Client: Which surface of the target does this minibinder cover? The target is a PadR N-terminal domain-containing transcription regulator from the Bacteroidota/Chlorobiota group.

Target sequence: MRTLTKLEEYVLLAILNLKENAYLVTIQEFLDKQAYNPLSFGTLHVLLRRLEHAELIKHYVGEATSKRGGKAIKYYELTKLGIEALKEIEKVNSAMWINFSELV

Starting binder: MLSTKELLKLIEEKADELKFFLAYPHEDNDETDERLIELLDEIIDYAEQFLATVEPDDEEEEEMAEDVAAELADAREAKRETEAELARRRAQ

Computed backbone of the complex, before any changes:
Amino acid sequence: MRTLTKLEEYVLLAILNLKENAYLVTIQEFLDKQAYNPLSFGTLHVLLRRLEHAELIKHYVGEATSKRGGKAIKYYELTKLGIEALKEIEKVNSAMWINFSELV
Amino acid sequence: MLSTKELLKLIEEKADELKFFLAYPHEDNDETDERLIELLDEIIDYAEQFLATVEPDDEEEEEMAEDVAAELADAREAKRETEAELARRRAQ
């Protein structure tokens, strides 16, 4: 499994936290709200395409809602590979941060 | 020649148009990727004009220029990636 960039990691985490409401706009809003550098929609689009090509996420078309003028939405969810990638990152991060709170 | 305020408004309007285009499903094909490039080119054009127009002594405009430069870099990268996807598809 290749090493993810920090941005790729955060996009996967955004999708995980958004559950069944993860689409381009909500992913961007989630990242911005966490005070991560705001991403343009074009940049986020190409990242999502890249992550899907790597089989870490997949999309599905959700039902249109009256709030959105009845148009369908392209939603994203993590694959099993995407979840396993995040588990490995969390494991390594925990090991690297083991004594942080004692040392600061 | 457009002012920095007019250019910023145009960048924001085009970014909003891009948001709508990308948020709704469309076929992943040459026509839709060419439309994406067209939208990105408009953002690039306005951002380049903004950066050429910024007053060097205006601290507020220089701060806005940092944001616009980041958006320009993002749009250029998205365009390159989309062009690569077009080239890959056409080579098949």

Consultant: Mainly the target helix running from F41 to H53, the loop before it, and neighbouring patches around L24 and I73. The binder's first helix lies against target F41, its third runs past target S40, G42 and V46, and its acidic residues meet target R49 and R50. Every structure and binding effect described here is computed rather than measured.

Client: After D74Q in the binder, does predicted binding go down?

Consultant: No, it goes up, and this variant becomes the baseline, the design that the next replacement is made in and compared with. In the binder's third helix, D74 simply rests against target S40. Q74 packs against target L39 and S40, and hydrogen bonds to S40, T43 and the backbone of P38 and S40. Its longer reach and its amide, which both donates and accepts hydrogen bonds, probably suit this loop.

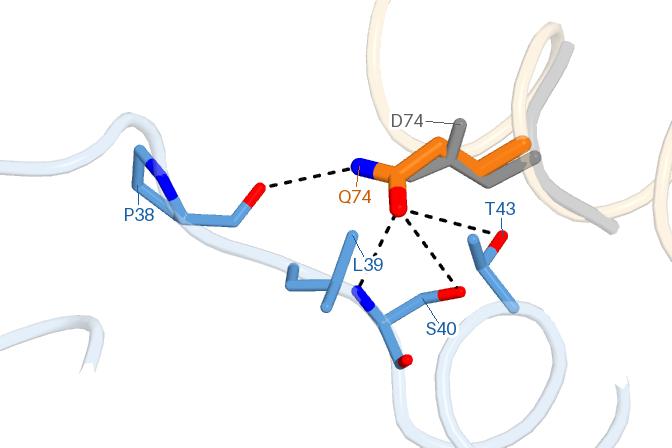
D74Q, with the old side chain gray, the new one orange, and target P38, L39, S40 and T43 blue. Dashes in these pictures mark polar contacts in a single prediction; the description keeps to bonds found in a majority of the models.

Client: Is binding preserved in the Q74N variant?

Consultant: No, it is predicted to fall sharply. N74 only grazes target S40 and T43, and glutamine's hydrogen bonds are gone. Asparagine carries the same amide on a chain one carbon shorter, which suggests that reach matters.

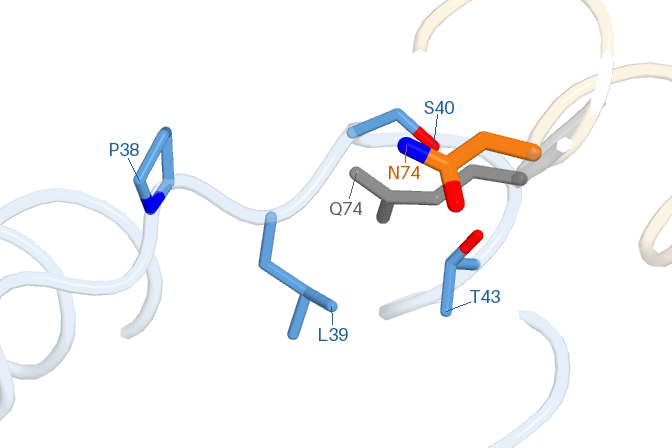
Q74N beside target P38, L39, S40 and T43.

Client: Do L18F and E85D together undermine what the baseline does well?

Consultant: Yes, modelled binding suffers badly. In the baseline, first-helix L18 brushes target G42, and third-helix E85 lies against target R49. The variant has no reliable placement on the target, so I cannot separate added bulk at 18 from a shorter acid at 85.

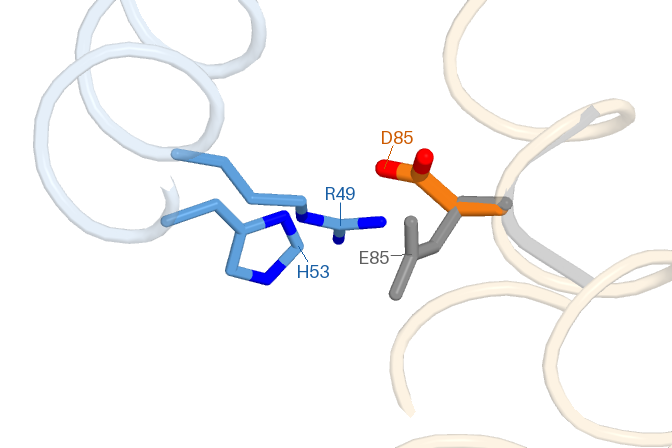
E85D near target R49 and H53, with the variant laid onto the baseline's pose.

Client: Is L18F with D33S expected to increase affinity?

Consultant: No, a large decrease is expected. Serine cannot keep the salt bridge from second-helix D33 to target R49, and the variant's position is uncertain. L18F is common to this pair and the previous one, making its ring a suspect, though neither isolates it.

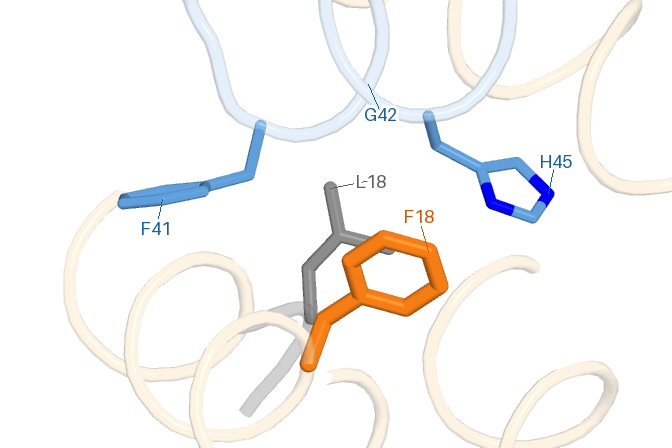
L18F beside target F41, G42 and H45.

Client: Does binding drop after D28E?

Consultant: No, it is predicted to stay level, so the baseline keeps D28. This binder loop residue forms a salt bridge with target R49, and the longer glutamate also reaches target K74. The added charge pair brings no evident benefit.

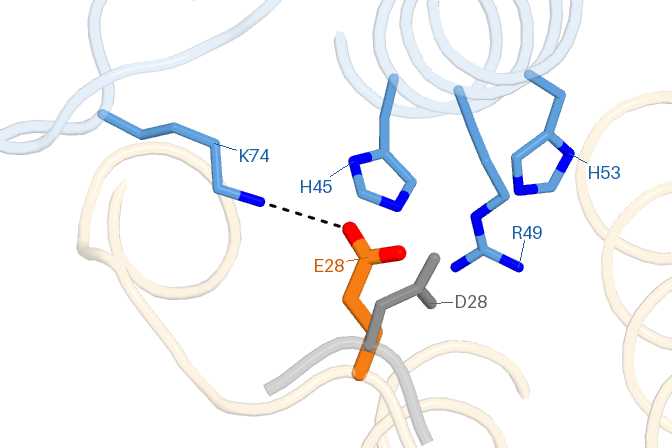
D28E with target H45, R49, H53 and K74.

Client: Does the Q74T variant preserve binding?

Consultant: No, predicted binding is greatly reduced, and no dependable bound arrangement emerges. Threonine is polar but short and branched, so it probably cannot span the gap that glutamine bridges to the backbone of target P38 and S40.

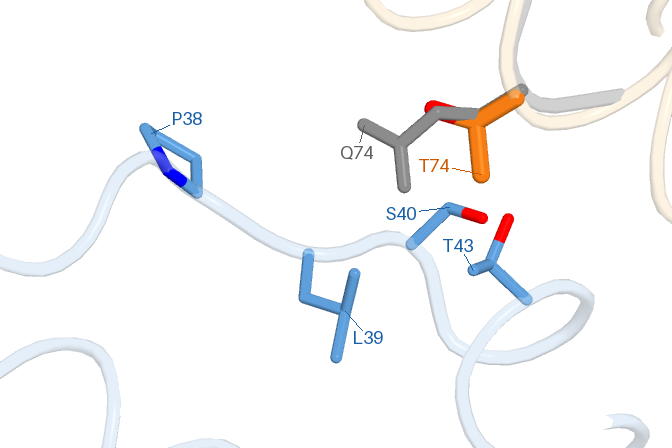
Q74T laid onto the baseline's pose, near target P38, L39, S40 and T43.

Client: Does combining L36N with A78H undercut the baseline?

Consultant: Yes, severely, according to the prediction. In the baseline, second-helix L36 skims target H45, while third-helix A78 sits against target G42. Histidine may be too large for that close approach, and asparagine may destabilize the second helix. Without a trustworthy complex, either could be responsible.

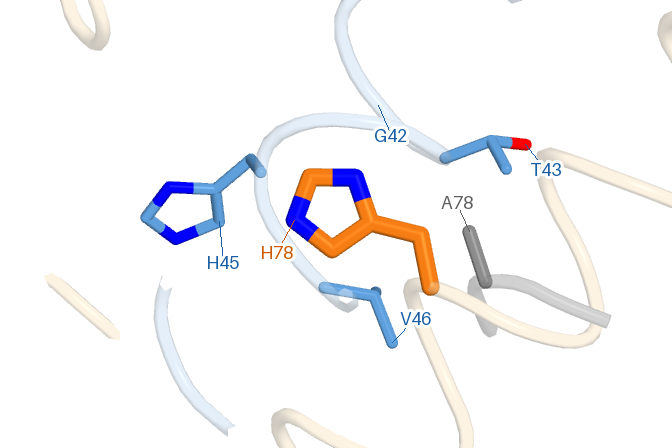
A78H beside target G42, T43, H45 and V46.

Client: Should Q74Y raise affinity?

Consultant: No, a steep fall is expected, and the variant cannot be placed with confidence. Tyrosine has length, but its rigid ring seems a poor substitute for a flexible amide bonding to target P38, S40 and T43.

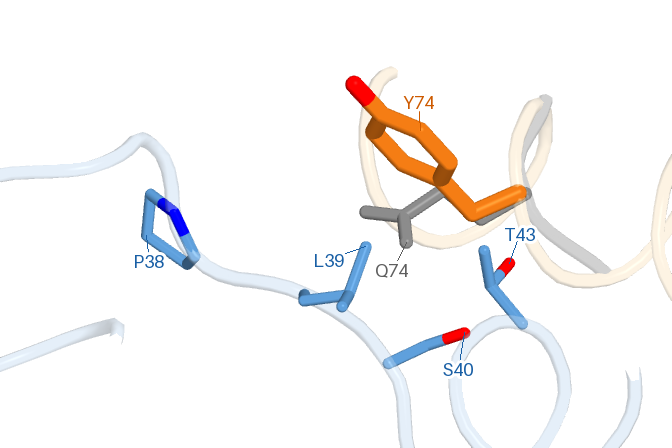
Q74Y superimposed on the baseline's pose, with target P38, L39, S40 and T43.

Client: With D33E, does binding go down?

Consultant: Yes, predicted binding goes down. E33 keeps the salt bridge to target R49, but binder D28 loses its own, and binder R89 no longer sits close to that arginine. The longer acid may shift R49, costing more than the relief from a like charge gains.

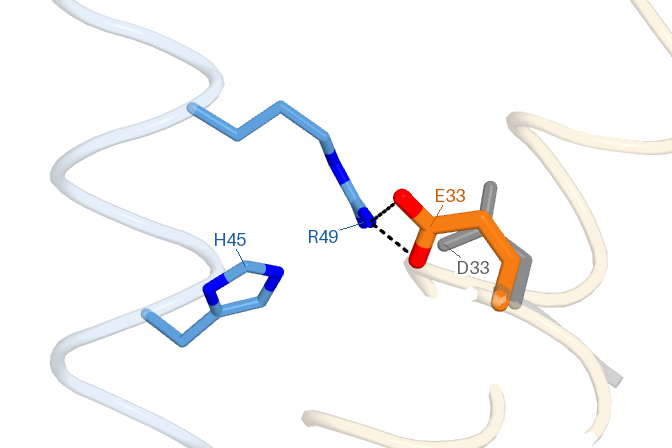
D33E beside target H45 and R49.

Client: Is binding maintained with E85K?

Consultant: No, computed binding is much weaker, with no settled position on the target. Binder E85 lies against target R49, so lysine would bring a positive charge to an already positive patch. Repulsion is the likely explanation.

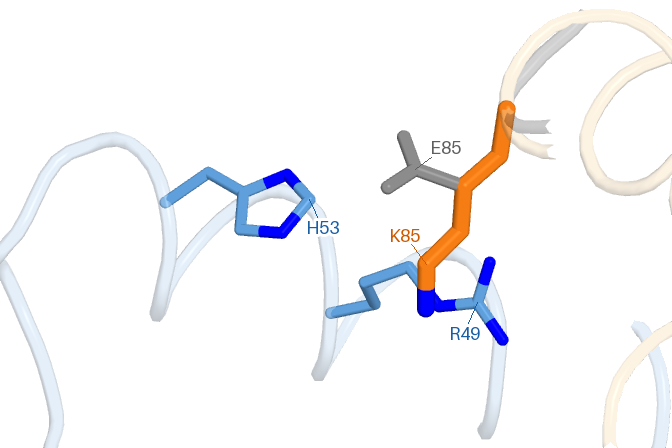
E85K laid onto the baseline's pose, near target R49 and H53.

Client: Does E81P undermine the baseline's hold?

Consultant: Yes, the predicted loss is large, and the bound arrangement is unresolved. Binder E81 packs against target V46 and forms a salt bridge with target R50. Proline removes the charge and, lacking a backbone amide hydrogen, probably distorts the third helix too.

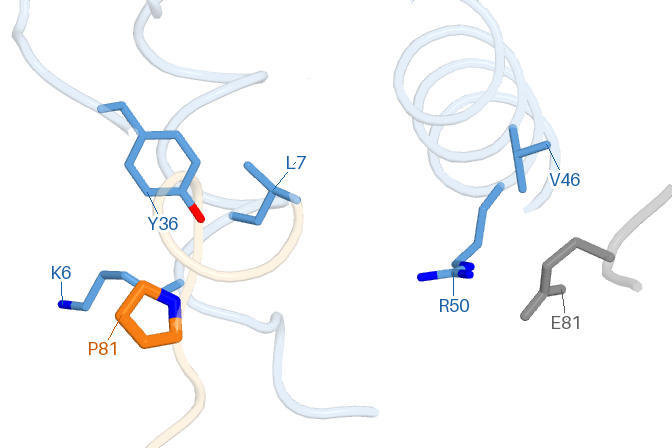
E81P superimposed on the baseline's pose, with target residues including V46 and R50.

Client: Is higher affinity expected from E85S?

Consultant: No, a decrease is expected. S85 makes a hydrogen bond to target R49 in place of glutamate's packing. A small neutral side chain apparently offers that arginine less than a long acidic one does.

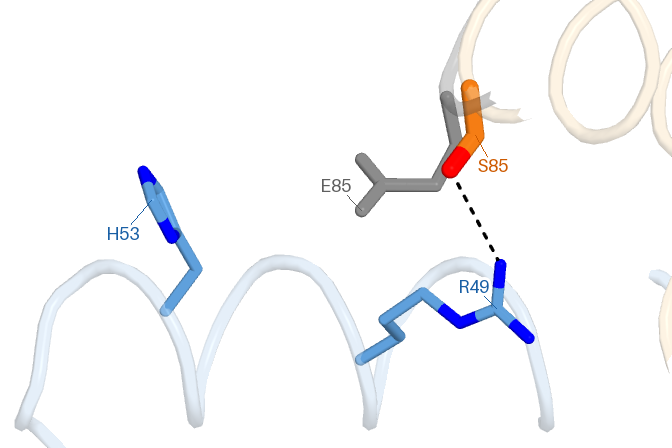
E85S beside target R49 and H53.

Client: Does binding fall after A78G?

Consultant: Yes, it is predicted to fall a long way, leaving no convincing complex. Glycine removes the methyl group that rests on target G42 and tends to loosen helices. Either effect could explain the loss.

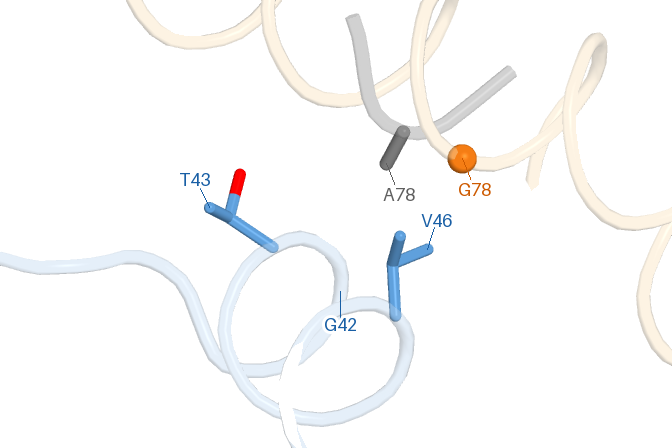
A78G with target G42, T43 and V46.

Client: Is binding preserved with both L18M and L22Y?

Consultant: No, modelled binding is much reduced. M18 packs against target F41 and G42, more closely than leucine does. However, binder L22, also in the first helix, contacts target L24, F41 and H45, whereas Y22 keeps only H45. Binder A78 also comes off target G42. Losing leucine's hydrophobic fit is a plausible cause, but the replacements are not separated.

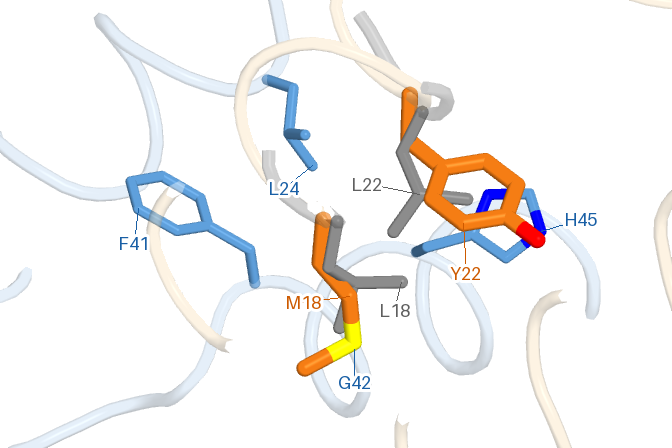
L22Y and L18M among target L24, F41, G42 and H45.

Client: Do D28E and E81L together work against the baseline?

Consultant: Yes, predicted binding weakens. E28 again pairs with target R49 and K74, while L81 stays against target V46 but gives up the salt bridge to R50. Since D28E alone is neutral, the missing charge at 81 is the likelier cause.

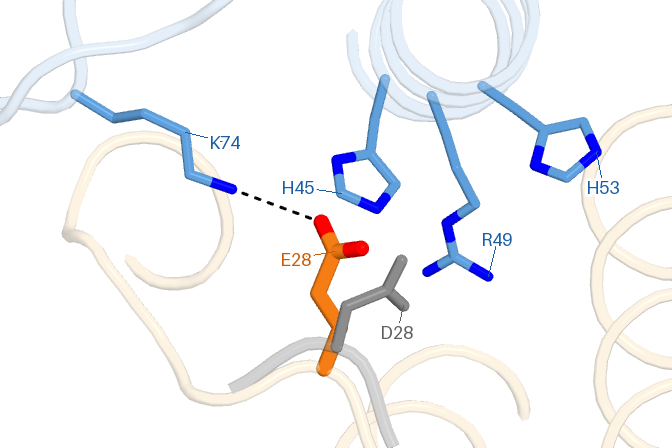
D28E near target H45, R49, H53 and K74.

Client: Is A23S with L36Q expected to improve affinity?

Consultant: No, little change is expected, and the baseline stays. At the end of the first helix, S23 keeps alanine's backbone hydrogen bond to the backbone of target K74. Q36, like leucine, hardly meets target H45. Elsewhere, binder L22, Y24 and E85 lose their packing against target L24, K71 and R49, respectively.

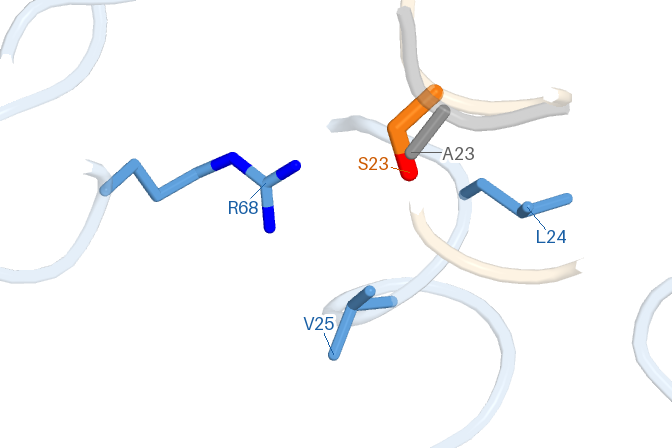
A23S with target L24, V25 and R68.

Client: With A23S alone, does binding go down?

Consultant: No, predicted binding rises, and S23 joins Q74 in the baseline. The backbone bond to target K74 persists and binder Y24 loses its contact with target K71, so the contacts do not explain the gain. The comparison does suggest that L36Q cancels the benefit in the paired variant.

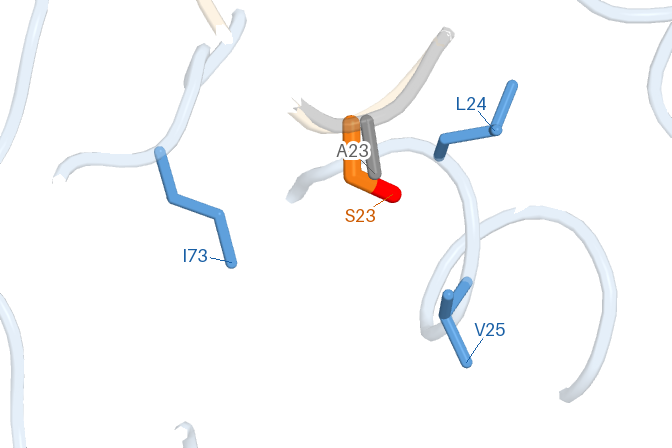
A23S with target L24, V25 and I73.

Client: Is binding preserved when A15I and F20D are added?

Consultant: Preserved and improved, in the prediction, so both enter the baseline. In the first helix, A15 scarcely reaches target F41, whereas the larger I15 packs against it. F20 has no consistent partner, whereas D20 forms a salt bridge with target R68. Both contacts look useful, though their shares of the gain are unknown.

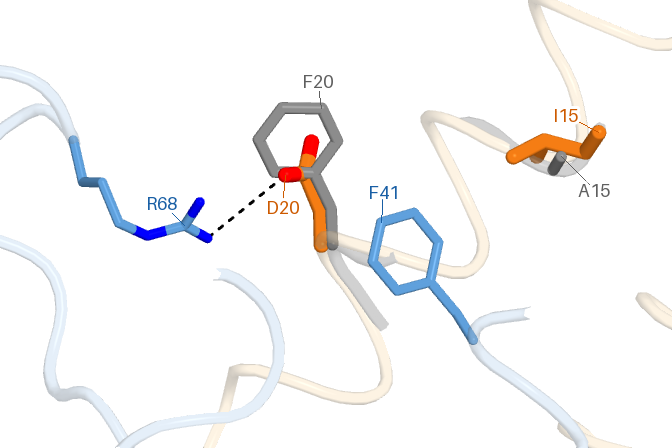
A15I and F20D beside target F41 and R68.

Client: Does L36M undermine this baseline?

Consultant: No, it keeps pace in predicted binding, and it is not carried forward. L36 only skims target H45 and R49, while M36 packs against target G42 and H45. Binder L22 loses target L24, however, which may offset that.

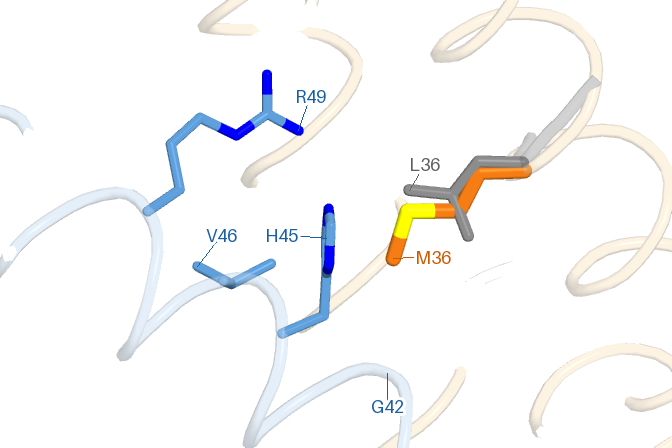
L36M with target G42, H45, V46 and R49.

Client: Which design is best overall?

Consultant: The one carrying A15I, F20D, A23S and D74Q. It is predicted to bind far better than the starting binder, with a confidently modelled interface.

Final binder: MLSTKELLKLIEEKIDELKDFLSYPHEDNDETDERLIELLDEIIDYAEQFLATVEPDDEEEEEMAEDVAAELAQAREAKRETEAELARRRAQ

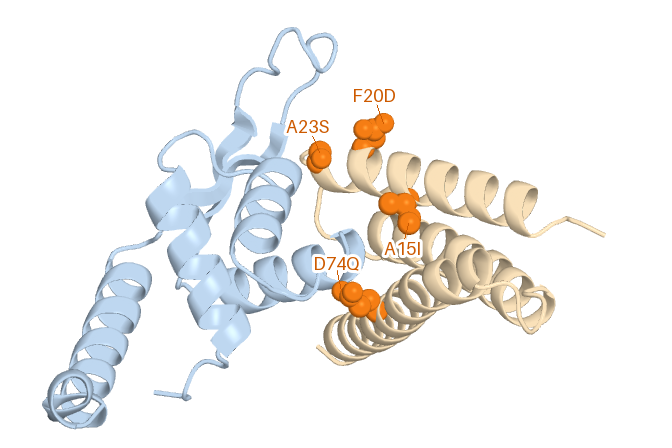
The final complex, with the target pale blue, the binder pale orange, and side chains that differ from the start as orange spheres.

Client: What does this target want from a binder?

Consultant: Along the binder's third helix, the predictions favor glutamine at 74 to hydrogen bond with the target loop around S40, alanine at 78 against target G42, and glutamates at 81 and 85 facing target R50 and R49. Acids at binder positions 28 and 33 also engage R49, with either length tolerated at 28 and aspartate preferred at 33.

In the first helix, they favor leucine at 22 on the hydrophobic patch around target F41, serine at 23, and, as a pair, isoleucine at 15 against F41 and aspartate at 20 opposite target R68. Binder K19 and P25 add packing, though no variant probes them.

The predictions argue against shorter or aromatic side chains at binder position 74, glycine at 78, and removing the acid at 81 or 85, especially for proline at 81 or lysine at 85. Rings at 18, 22 and 78 also look risky, though that evidence comes only from paired replacements.